# Reading mutations in a minibinder against HndA

The surface this binder covers on HndA, a subunit of the NADP-reducing hydrogenase of Solidesulfovibrio fructosivorans, combines helices and loops bearing aromatic side chains, aliphatic patches and exposed backbone. The starting 76-residue minibinder meets it with its first two helices. All structures and binding effects here, however plausible, are computed rather than measured.

Target sequence: MQNSTCQAVGECRVPEHAVLPQPLYREVVQFIESLPQKEGHLVTVLHKAQSVFGYLPIEVQQFVADHMEVPLAQVYGVVSFYTFFTMVPKGKYPISVCMGTACFVKGADKVVHAFKEQLKIDIGDVTPDGRFSIDTLRCVGGCALAPIVMVGEKVYGNVTPGQVKKILAEY

Starting binder: GEEELRRIPYLYHLREALRQLEEVRARKRRDPSMRFSKYERIGIRSILNHIRYLAEEAGEGEDLVRRGEEAVRELL

This is the structural model for those sequences.
Amino acid sequence: MQNSTCQAVGECRVPEHAVLPQPLYREVVQFIESLPQKEGHLVTVLHKAQSVFGYLPIEVQQFVADHMEVPLAQVYGVVSFYTFFTMVPKGKYPISVCMGTACFVKGADKVVHAFKEQLKIDIGDVTPDGRFSIDTLRCVGGCALAPIVMVGEKVYGNVTPGQVKKILAEY
Amino acid sequence: GEEELRRIPYLYHLREALRQLEEVRARKRRDPSMRFSKYERIGIRSILNHIRYLAEEAGEGEDLVRRGEEAVRELL
Repeated sequence: MQNSTCQAVGECRVPEHAVLPQPLYREVVQFIESLPQKEGHLVTVLHKAQSVFGYLPIEVQQFVADHMEVPLAQVYGVVSFYTFFTMVPKGKYPISVCMGTACFVKGADKVVHAFKEQLKIDIGDVTPDGRFSIDTLRCVGGCALAPIVMVGEKVYGNVTPGQVKKILAEY
Repeated sequence: GEEELRRIPYLYHLREALRQLEEVRARKRRDPSMRFSKYERIGIRSILNHIRYLAEEAGEGEDLVRRGEEAVRELL
């Protein structure tokens, strides 16, 4: 049983022997159960799963397929179609820096540079210990809060290069 | 401040999902013979539902939802 996951007909429980942490699977199950219906919400569930796990490896896709009661092939097709989804591991704490016009004018490029210098990686890379990755985003909105940085689900506004070390220390 | 920070991820992902739909529509306009597989059609509808979800969570974005609805009607 490579998936070691759902055994109940028409129902999927949290995998008892999953390699990935069981609390993360429970978080996704709770989200699915909060939806008014499963039909038509595959992308929303996959987005939640990616925010929880950081990426969508095949075992997470299988878990979602079982819980959404759809074929794995359908899930894989959606993951491949929607460019936001990735099957490639990101850092445990992915850093995303907004590079929209307002953020750029307020020094987002210097913030990116500070993250690169502190972590000793380039955009698109993961630190050797697997903790961080750096990416840039299109405009996220919120000009009054620029520059904006996201680390995982946490959002930082008015970020300066001098704050980068402090932000990283929180993780 | 705090409410503005809260809605940023929802609005960002809403715009990204809409951008993908509009890119698909642009490709179909360039090649009207383009057809979608069963799974691609399901994915397109699911992206629209995701756009609706994100707008509801943000408490705004009805104009973007309408644009997504128009794109899906043209695609499907």

Each mutant is built on and compared with the reference, the best design so far. Mutations are always in the binder, and HndA residues are marked as the target's.

## S46->E

S46, in helix 2, touches target V43 and hydrogen-bonds to the backbone of target G40, L42 and V43. After S46->E, how well does this binder bind?

Prediction: Probably slightly better than before. Glutamate keeps the bond to target L42 and lies against all three residues, so its longer side chain may cover the site more fully. This mutant becomes the reference.

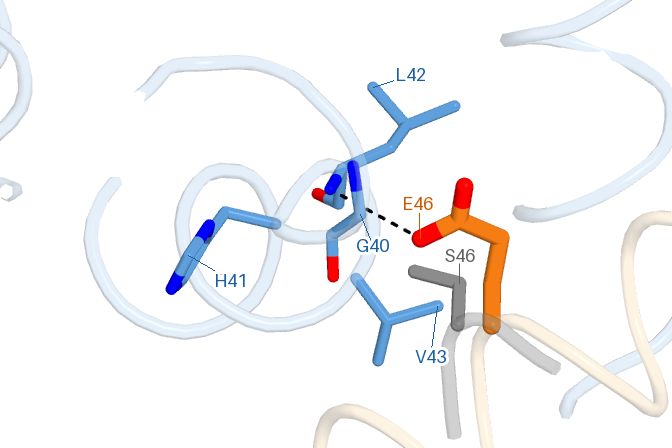
S46->E beside target G40, L42 and V43, with the old side chain gray, the new one orange and target residues blue. Only one of the repeated predictions is pictured each time, with dashes for its possible hydrogen bonds; some don't hold up in repeat predictions, and the text doesn't count them.

## H13->M + R19->E + I42->T

In helix 1, H13 touches target H47 and F84, and R19 sits against the like-charged target R138. In helix 2, I42 meets target Q74. Would these mutations be a gain or a loss for binding?

Prediction: A loss. E19 forms a salt bridge with target R138, but M13 loses target F84 and T42 hardly reaches target Q74. The lost packing may outweigh the better charge pairing.

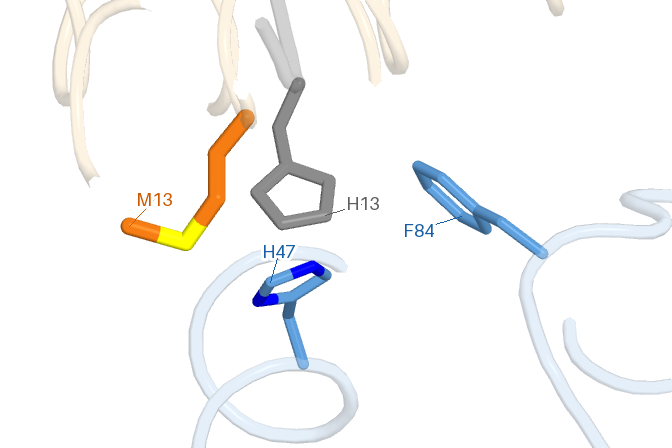
H13->M beside target H47 and F84.

## L5->K

L5, early in helix 1, rests on target L145 and V155. How would you characterise the effect of L5->K on binding?

Prediction: Neutral, with binding about unaltered. Lysine touches the same pair, its hydrocarbon stem probably standing in for leucine. The reference keeps L5.

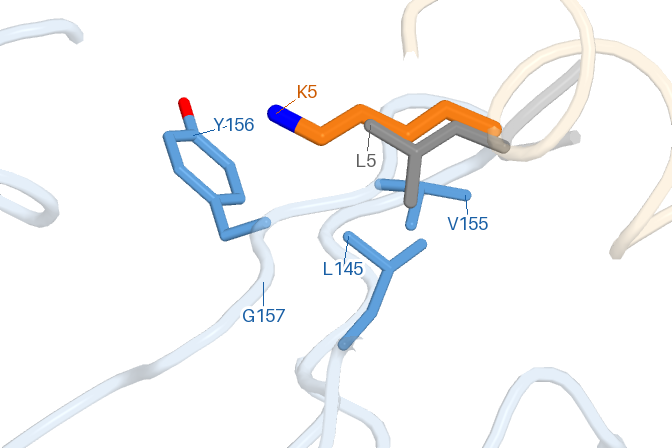
L5->K beside target L145 and V155.

## Y12->L

Y12, in helix 1, lies against target L137 and V140. Should Y12->L be considered a gain-of-binding mutation?

Prediction: No, it loses binding. Leucine meets target C139 and M150 instead, and nearby binder contacts rearrange. The large ring may help seat this end of the helix.

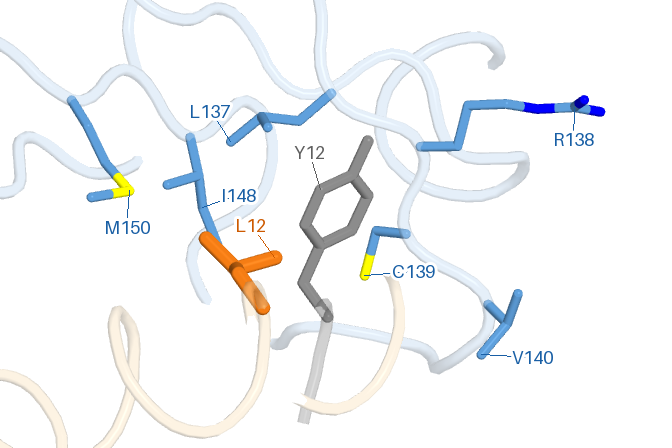
Y12->L among target L137, C139, V140 and M150.

## Y12->H

The reference still has Y12 against target L137 and V140. Does Y12->H weaken or strengthen binding?

Prediction: It weakens binding. Histidine retains target L137 but not V140, and binder P9 loses target M150. Both replacements are shorter than tyrosine, suggesting that reach matters here.

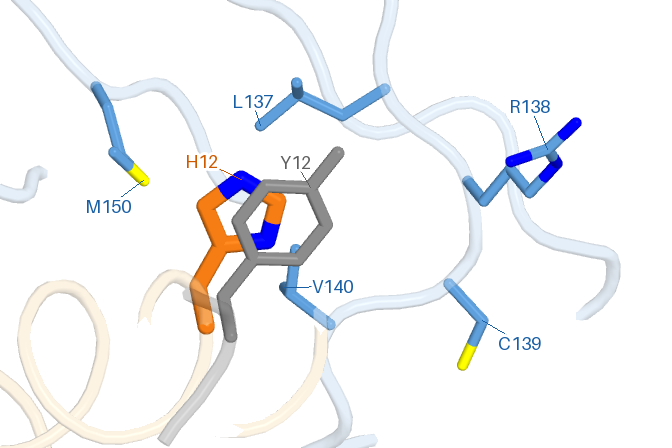
Y12->H near target L137, V140 and M150.

## R15->F + V24->Y + N49->T

In helix 1, R15 hydrogen-bonds to the backbone of target V140, and V24 touches target F81. In helix 2, N49 bonds to the backbone of target G40. After these mutations, how well does the binder bind?

Prediction: Probably about as well as before. F15 has no stable partner, Y24 stays on target F81, and T49 moves to target V43. New contacts, including a bond from binder H50 to target Y82, may offset the lost ones. The reference stands.

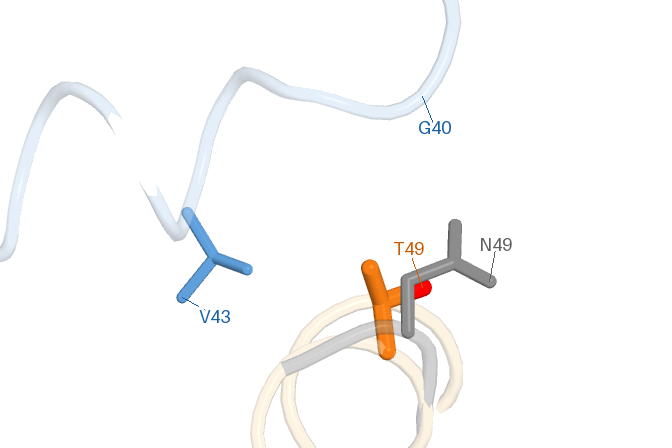
N49->T beside target G40 and V43.

## R15->W

R15 donates a hydrogen bond to the backbone of target V140. Would R15->W alone be a gain or a loss for binding?

Prediction: A loss. Tryptophan only grazes target C139 and V140. Losing the hydrogen bond may contribute, although the mutant containing F15 lost it without a net penalty, perhaps through compensation by its other mutations.

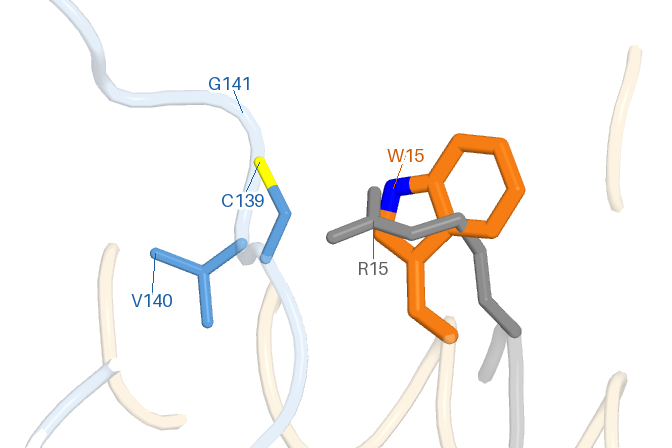
R15->W beside target C139, V140 and G141.

## R15->V + I44->F + H50->D

R15 bonds to target V140, and I44, in helix 2, touches target F81. Further along, H50 nestles against target V43, T44 and H47, hydrogen-bonding to the last two. How would you characterise these mutations' effect on binding?

Prediction: Strongly unfavourable. No reliable bound arrangement emerges, so contacts cannot explain the result. Burying aspartate's charge or crowding target F81 are possible causes.

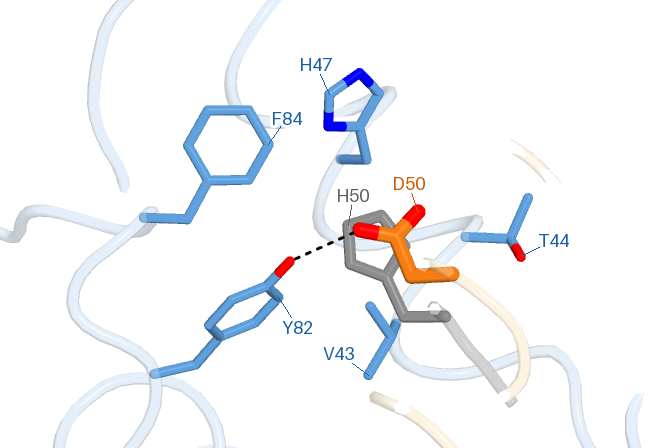
H50->D with target V43, T44 and H47.

## E4->N

E4, near the start of helix 1, leans on target L145. Should E4->N be considered a gain-of-binding mutation?

Prediction: No, the effect is neutral. The shorter asparagine scarcely reaches target L145, suggesting that this contact contributes little. The reference keeps E4.

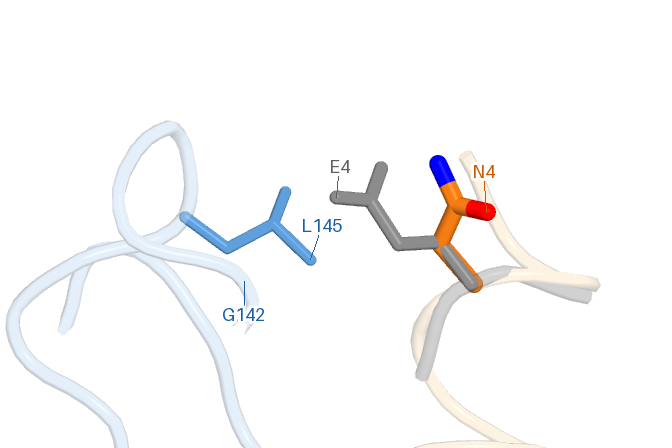
E4->N near target G142 and L145.

## Y39->L

Y39, in helix 2, covers target A73 and Q74. Does Y39->L weaken or strengthen binding?

Prediction: It weakens binding. Leucine reaches only target Q74, while binder I42 and I44 lose their contacts with target Q74 and F81, respectively. The broad ring may help position its neighbours along the target helix.

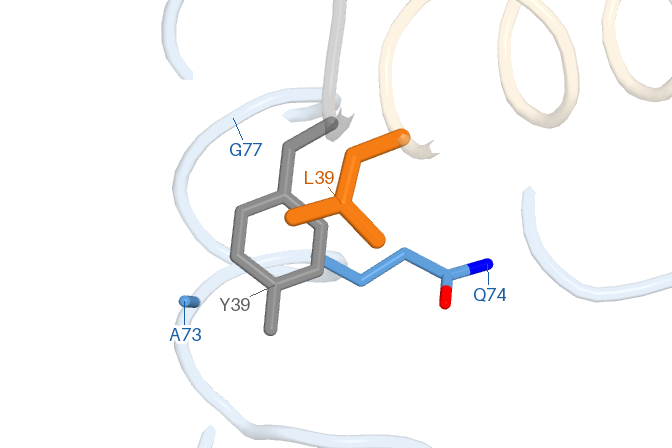
Y39->L beside target A73, Q74 and G77.

## Q20->F + E23->K + G43->A

In helix 1, Q20 hydrogen-bonds to target F81 and T83 and touches target Y82, while E23 has no lasting contact. G43, in helix 2, just brushes target V78. After these mutations, how well does the binder bind?

Prediction: Probably better than before. F20 lies against target F81, Y82 and T83, A43 meets target V78 and F81, and binder loop residue F36 now reaches target F81. K23 remains unengaged. Fuller nonpolar packing is a likely reason, though no single mutation can be credited. All three enter the reference.

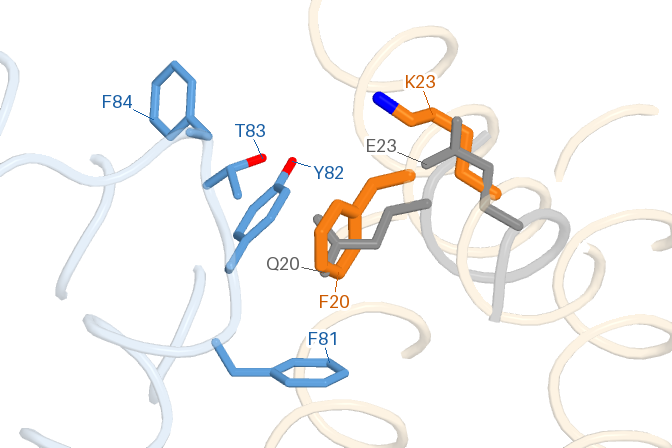
Q20->F + E23->K with target F81, Y82 and T83.

## P9->I + I47->M + H50->R

P9, in helix 1, touches target M150 and V155. In helix 2, I47 meets target F81 and Y82, and H50 bonds to target T44 and H47. Would these mutations be a gain or a loss for binding?

Prediction: A large loss. I9 keeps proline's partners, but M47 exchanges target F81 for V43, and R50 loses the bond to target T44. Binder F36 also leaves target F81. Poorer packing on that ring and an awkwardly placed charge may both contribute.

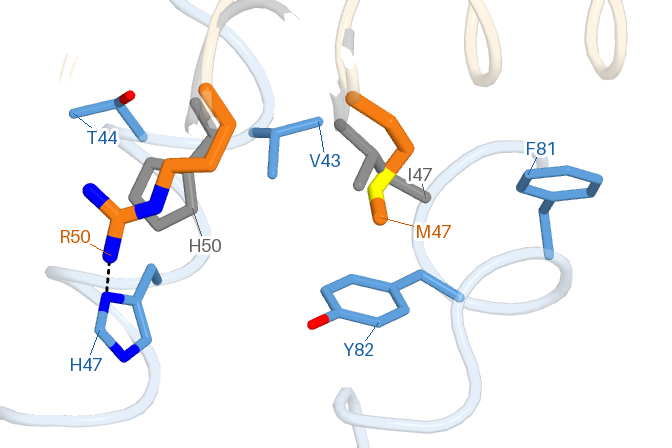
H50->R + I47->M among target V43, T44, H47, F81 and Y82.

## R19->Y + E40->Q + H50->F

R19 lies beside target R138, E40 in helix 2 touches target F81, and H50 bonds to target T44 and H47. How would you characterise these mutations' effect on binding?

Prediction: Neutral. Y19 and Q40 keep the same partners, and F50 fits against target V43, T44 and H47 without hydrogen bonds. An uncharged ring may suffice there, or relief of repulsion at position 19 may hide a cost. The reference is unchanged.

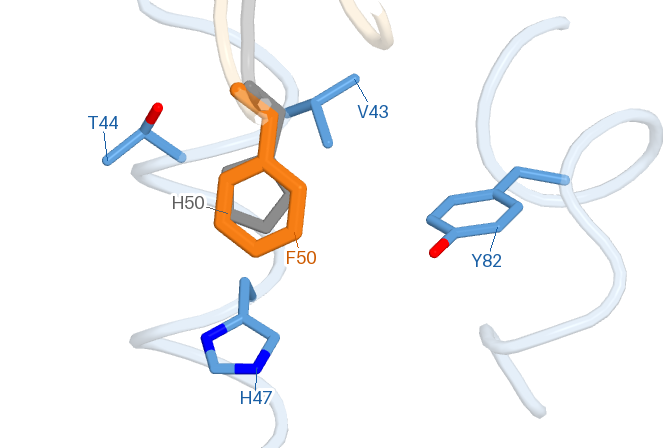
H50->F beside target V43, T44 and H47.

## R73->K

R73, in helix 3, makes no persistent contact with the target. Should R73->K be considered a gain-of-binding mutation?

Prediction: No, binding stays about level. Lysine preserves the charge and likewise stays off the interface, which probably explains the result. The reference keeps R73.

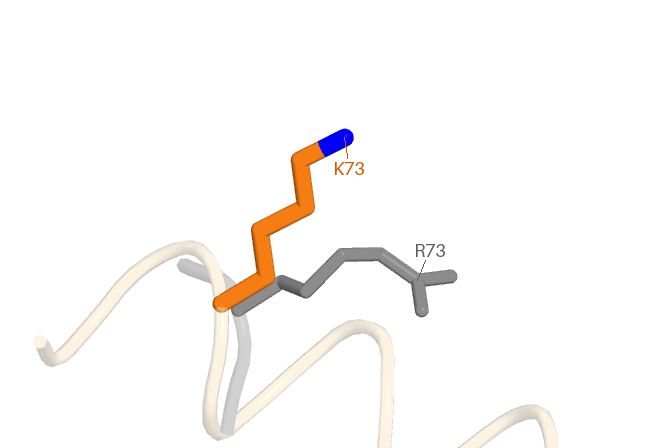
R73->K, with no target residue near enough to draw.

## A43->I + E46->Y + H50->I

Along helix 2, A43 touches target V78 and F81, E46 covers target G40, L42 and V43, and H50 meets target V43, T44 and H47. Do these mutations weaken or strengthen binding?

Prediction: They weaken it greatly. The complex is too uncertain to assign contacts. Extra bulk at positions 43 and 46, or loss of the ring at 50, could keep the helix from settling.

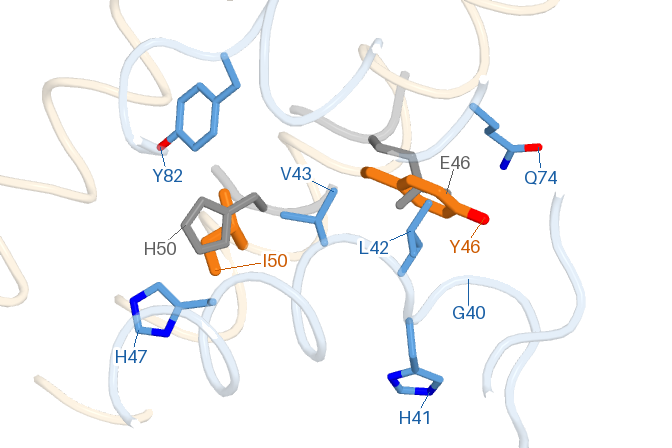
E46->Y + H50->I with target G40, L42, V43 and H47.

## F20->H

F20 rests against target F81, Y82 and T83. After F20->H, how well does the binder bind?

Prediction: Probably about as well as before. Histidine keeps these partners and hydrogen-bonds to target T83 and the backbone of target F81, while binder F36 loses its contact. Polar bonds may compensate for a less hydrophobic ring. The reference keeps F20.

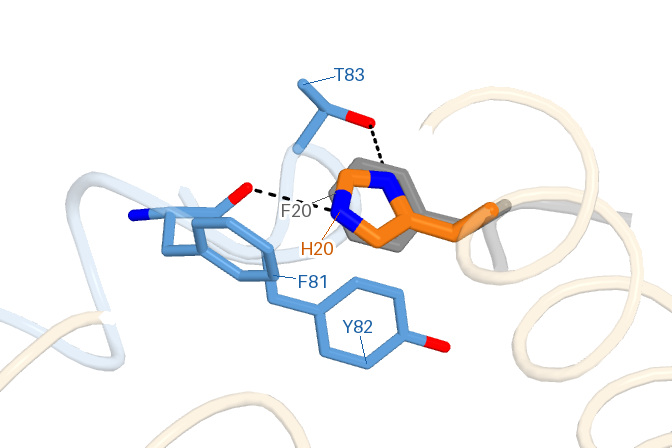
F20->H beside target F81, Y82 and T83.

## P9->S

P9 sits in helix 1 against target M150 and V155. Would P9->S be a gain or a loss for binding?

Prediction: A gain. Serine has no stable target contact, and the salt bridge from binder E16 to target R138 disappears, so contacts do not explain this. Removing proline may let the helix relax. S9 joins the reference.

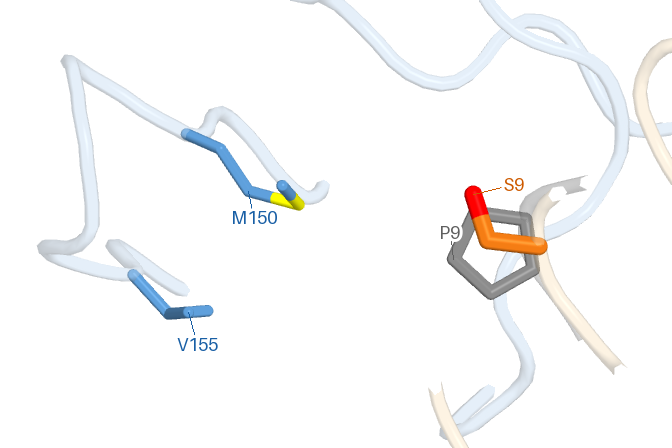
P9->S near target M150 and V155.

## N49->Q

N49, in helix 2, now simply rests on target G40. How would you characterise the effect of N49->Q on binding?

Prediction: Neutral. Glutamine also touches target G40, suggesting room for either amide. The reference keeps N49.

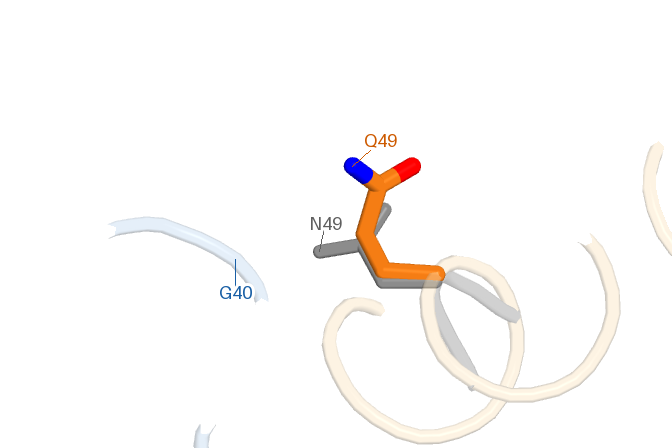
N49->Q beside target G40, with the old binder laid onto the new pose.

## The resulting design

The best design carries P9->S + Q20->F + E23->K + G43->A + S46->E. It is predicted to bind far better than the starting design, with a confidently modelled interface.

Final binder: GEEELRRISYLYHLREALRFLEKVRARKRRDPSMRFSKYERIAIREILNHIRYLAEEAGEGEDLVRRGEEAVRELL

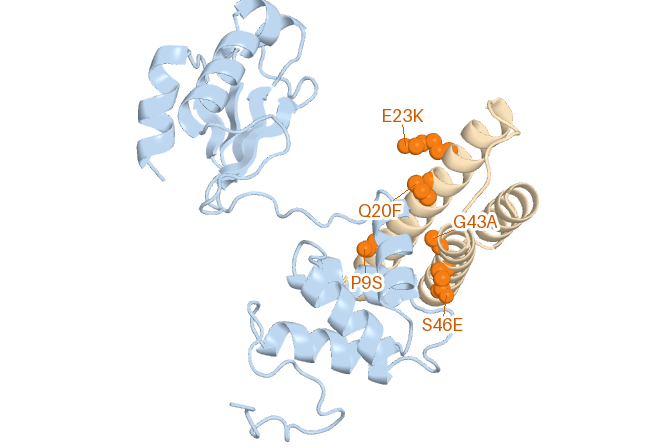
The final complex, with the target pale blue, the binder pale orange and side chains that differ from the start as orange spheres.

## What HndA wants from a binder

The predictions favour close, largely nonpolar packing around target F81 and Y82, supplied by binder F20, V24, F36, E40, A43, I44 and I47. Position 20 accepts phenylalanine or histidine, and a small side chain appears to suit 43, though it is never tested alone. Nearby, tyrosine is preferred to leucine at 39, against target A73 and Q74.

Around target V43, T44 and H47, they slightly favour glutamate over serine at 46 and appear to suit a ring at 50, with binder H13 and Y53 alongside. Aspartate, arginine and isoleucine at 50 each accompany large predicted losses, always with other mutations, so they warrant caution.

In helix 1, serine is favoured over proline at 9. Shortening Y12 or placing tryptophan at 15 is disfavoured in an earlier reference, although neither position is among the final interface contacts. The substitutions tried alone at 4, 5, 49 and 73 make little predicted difference.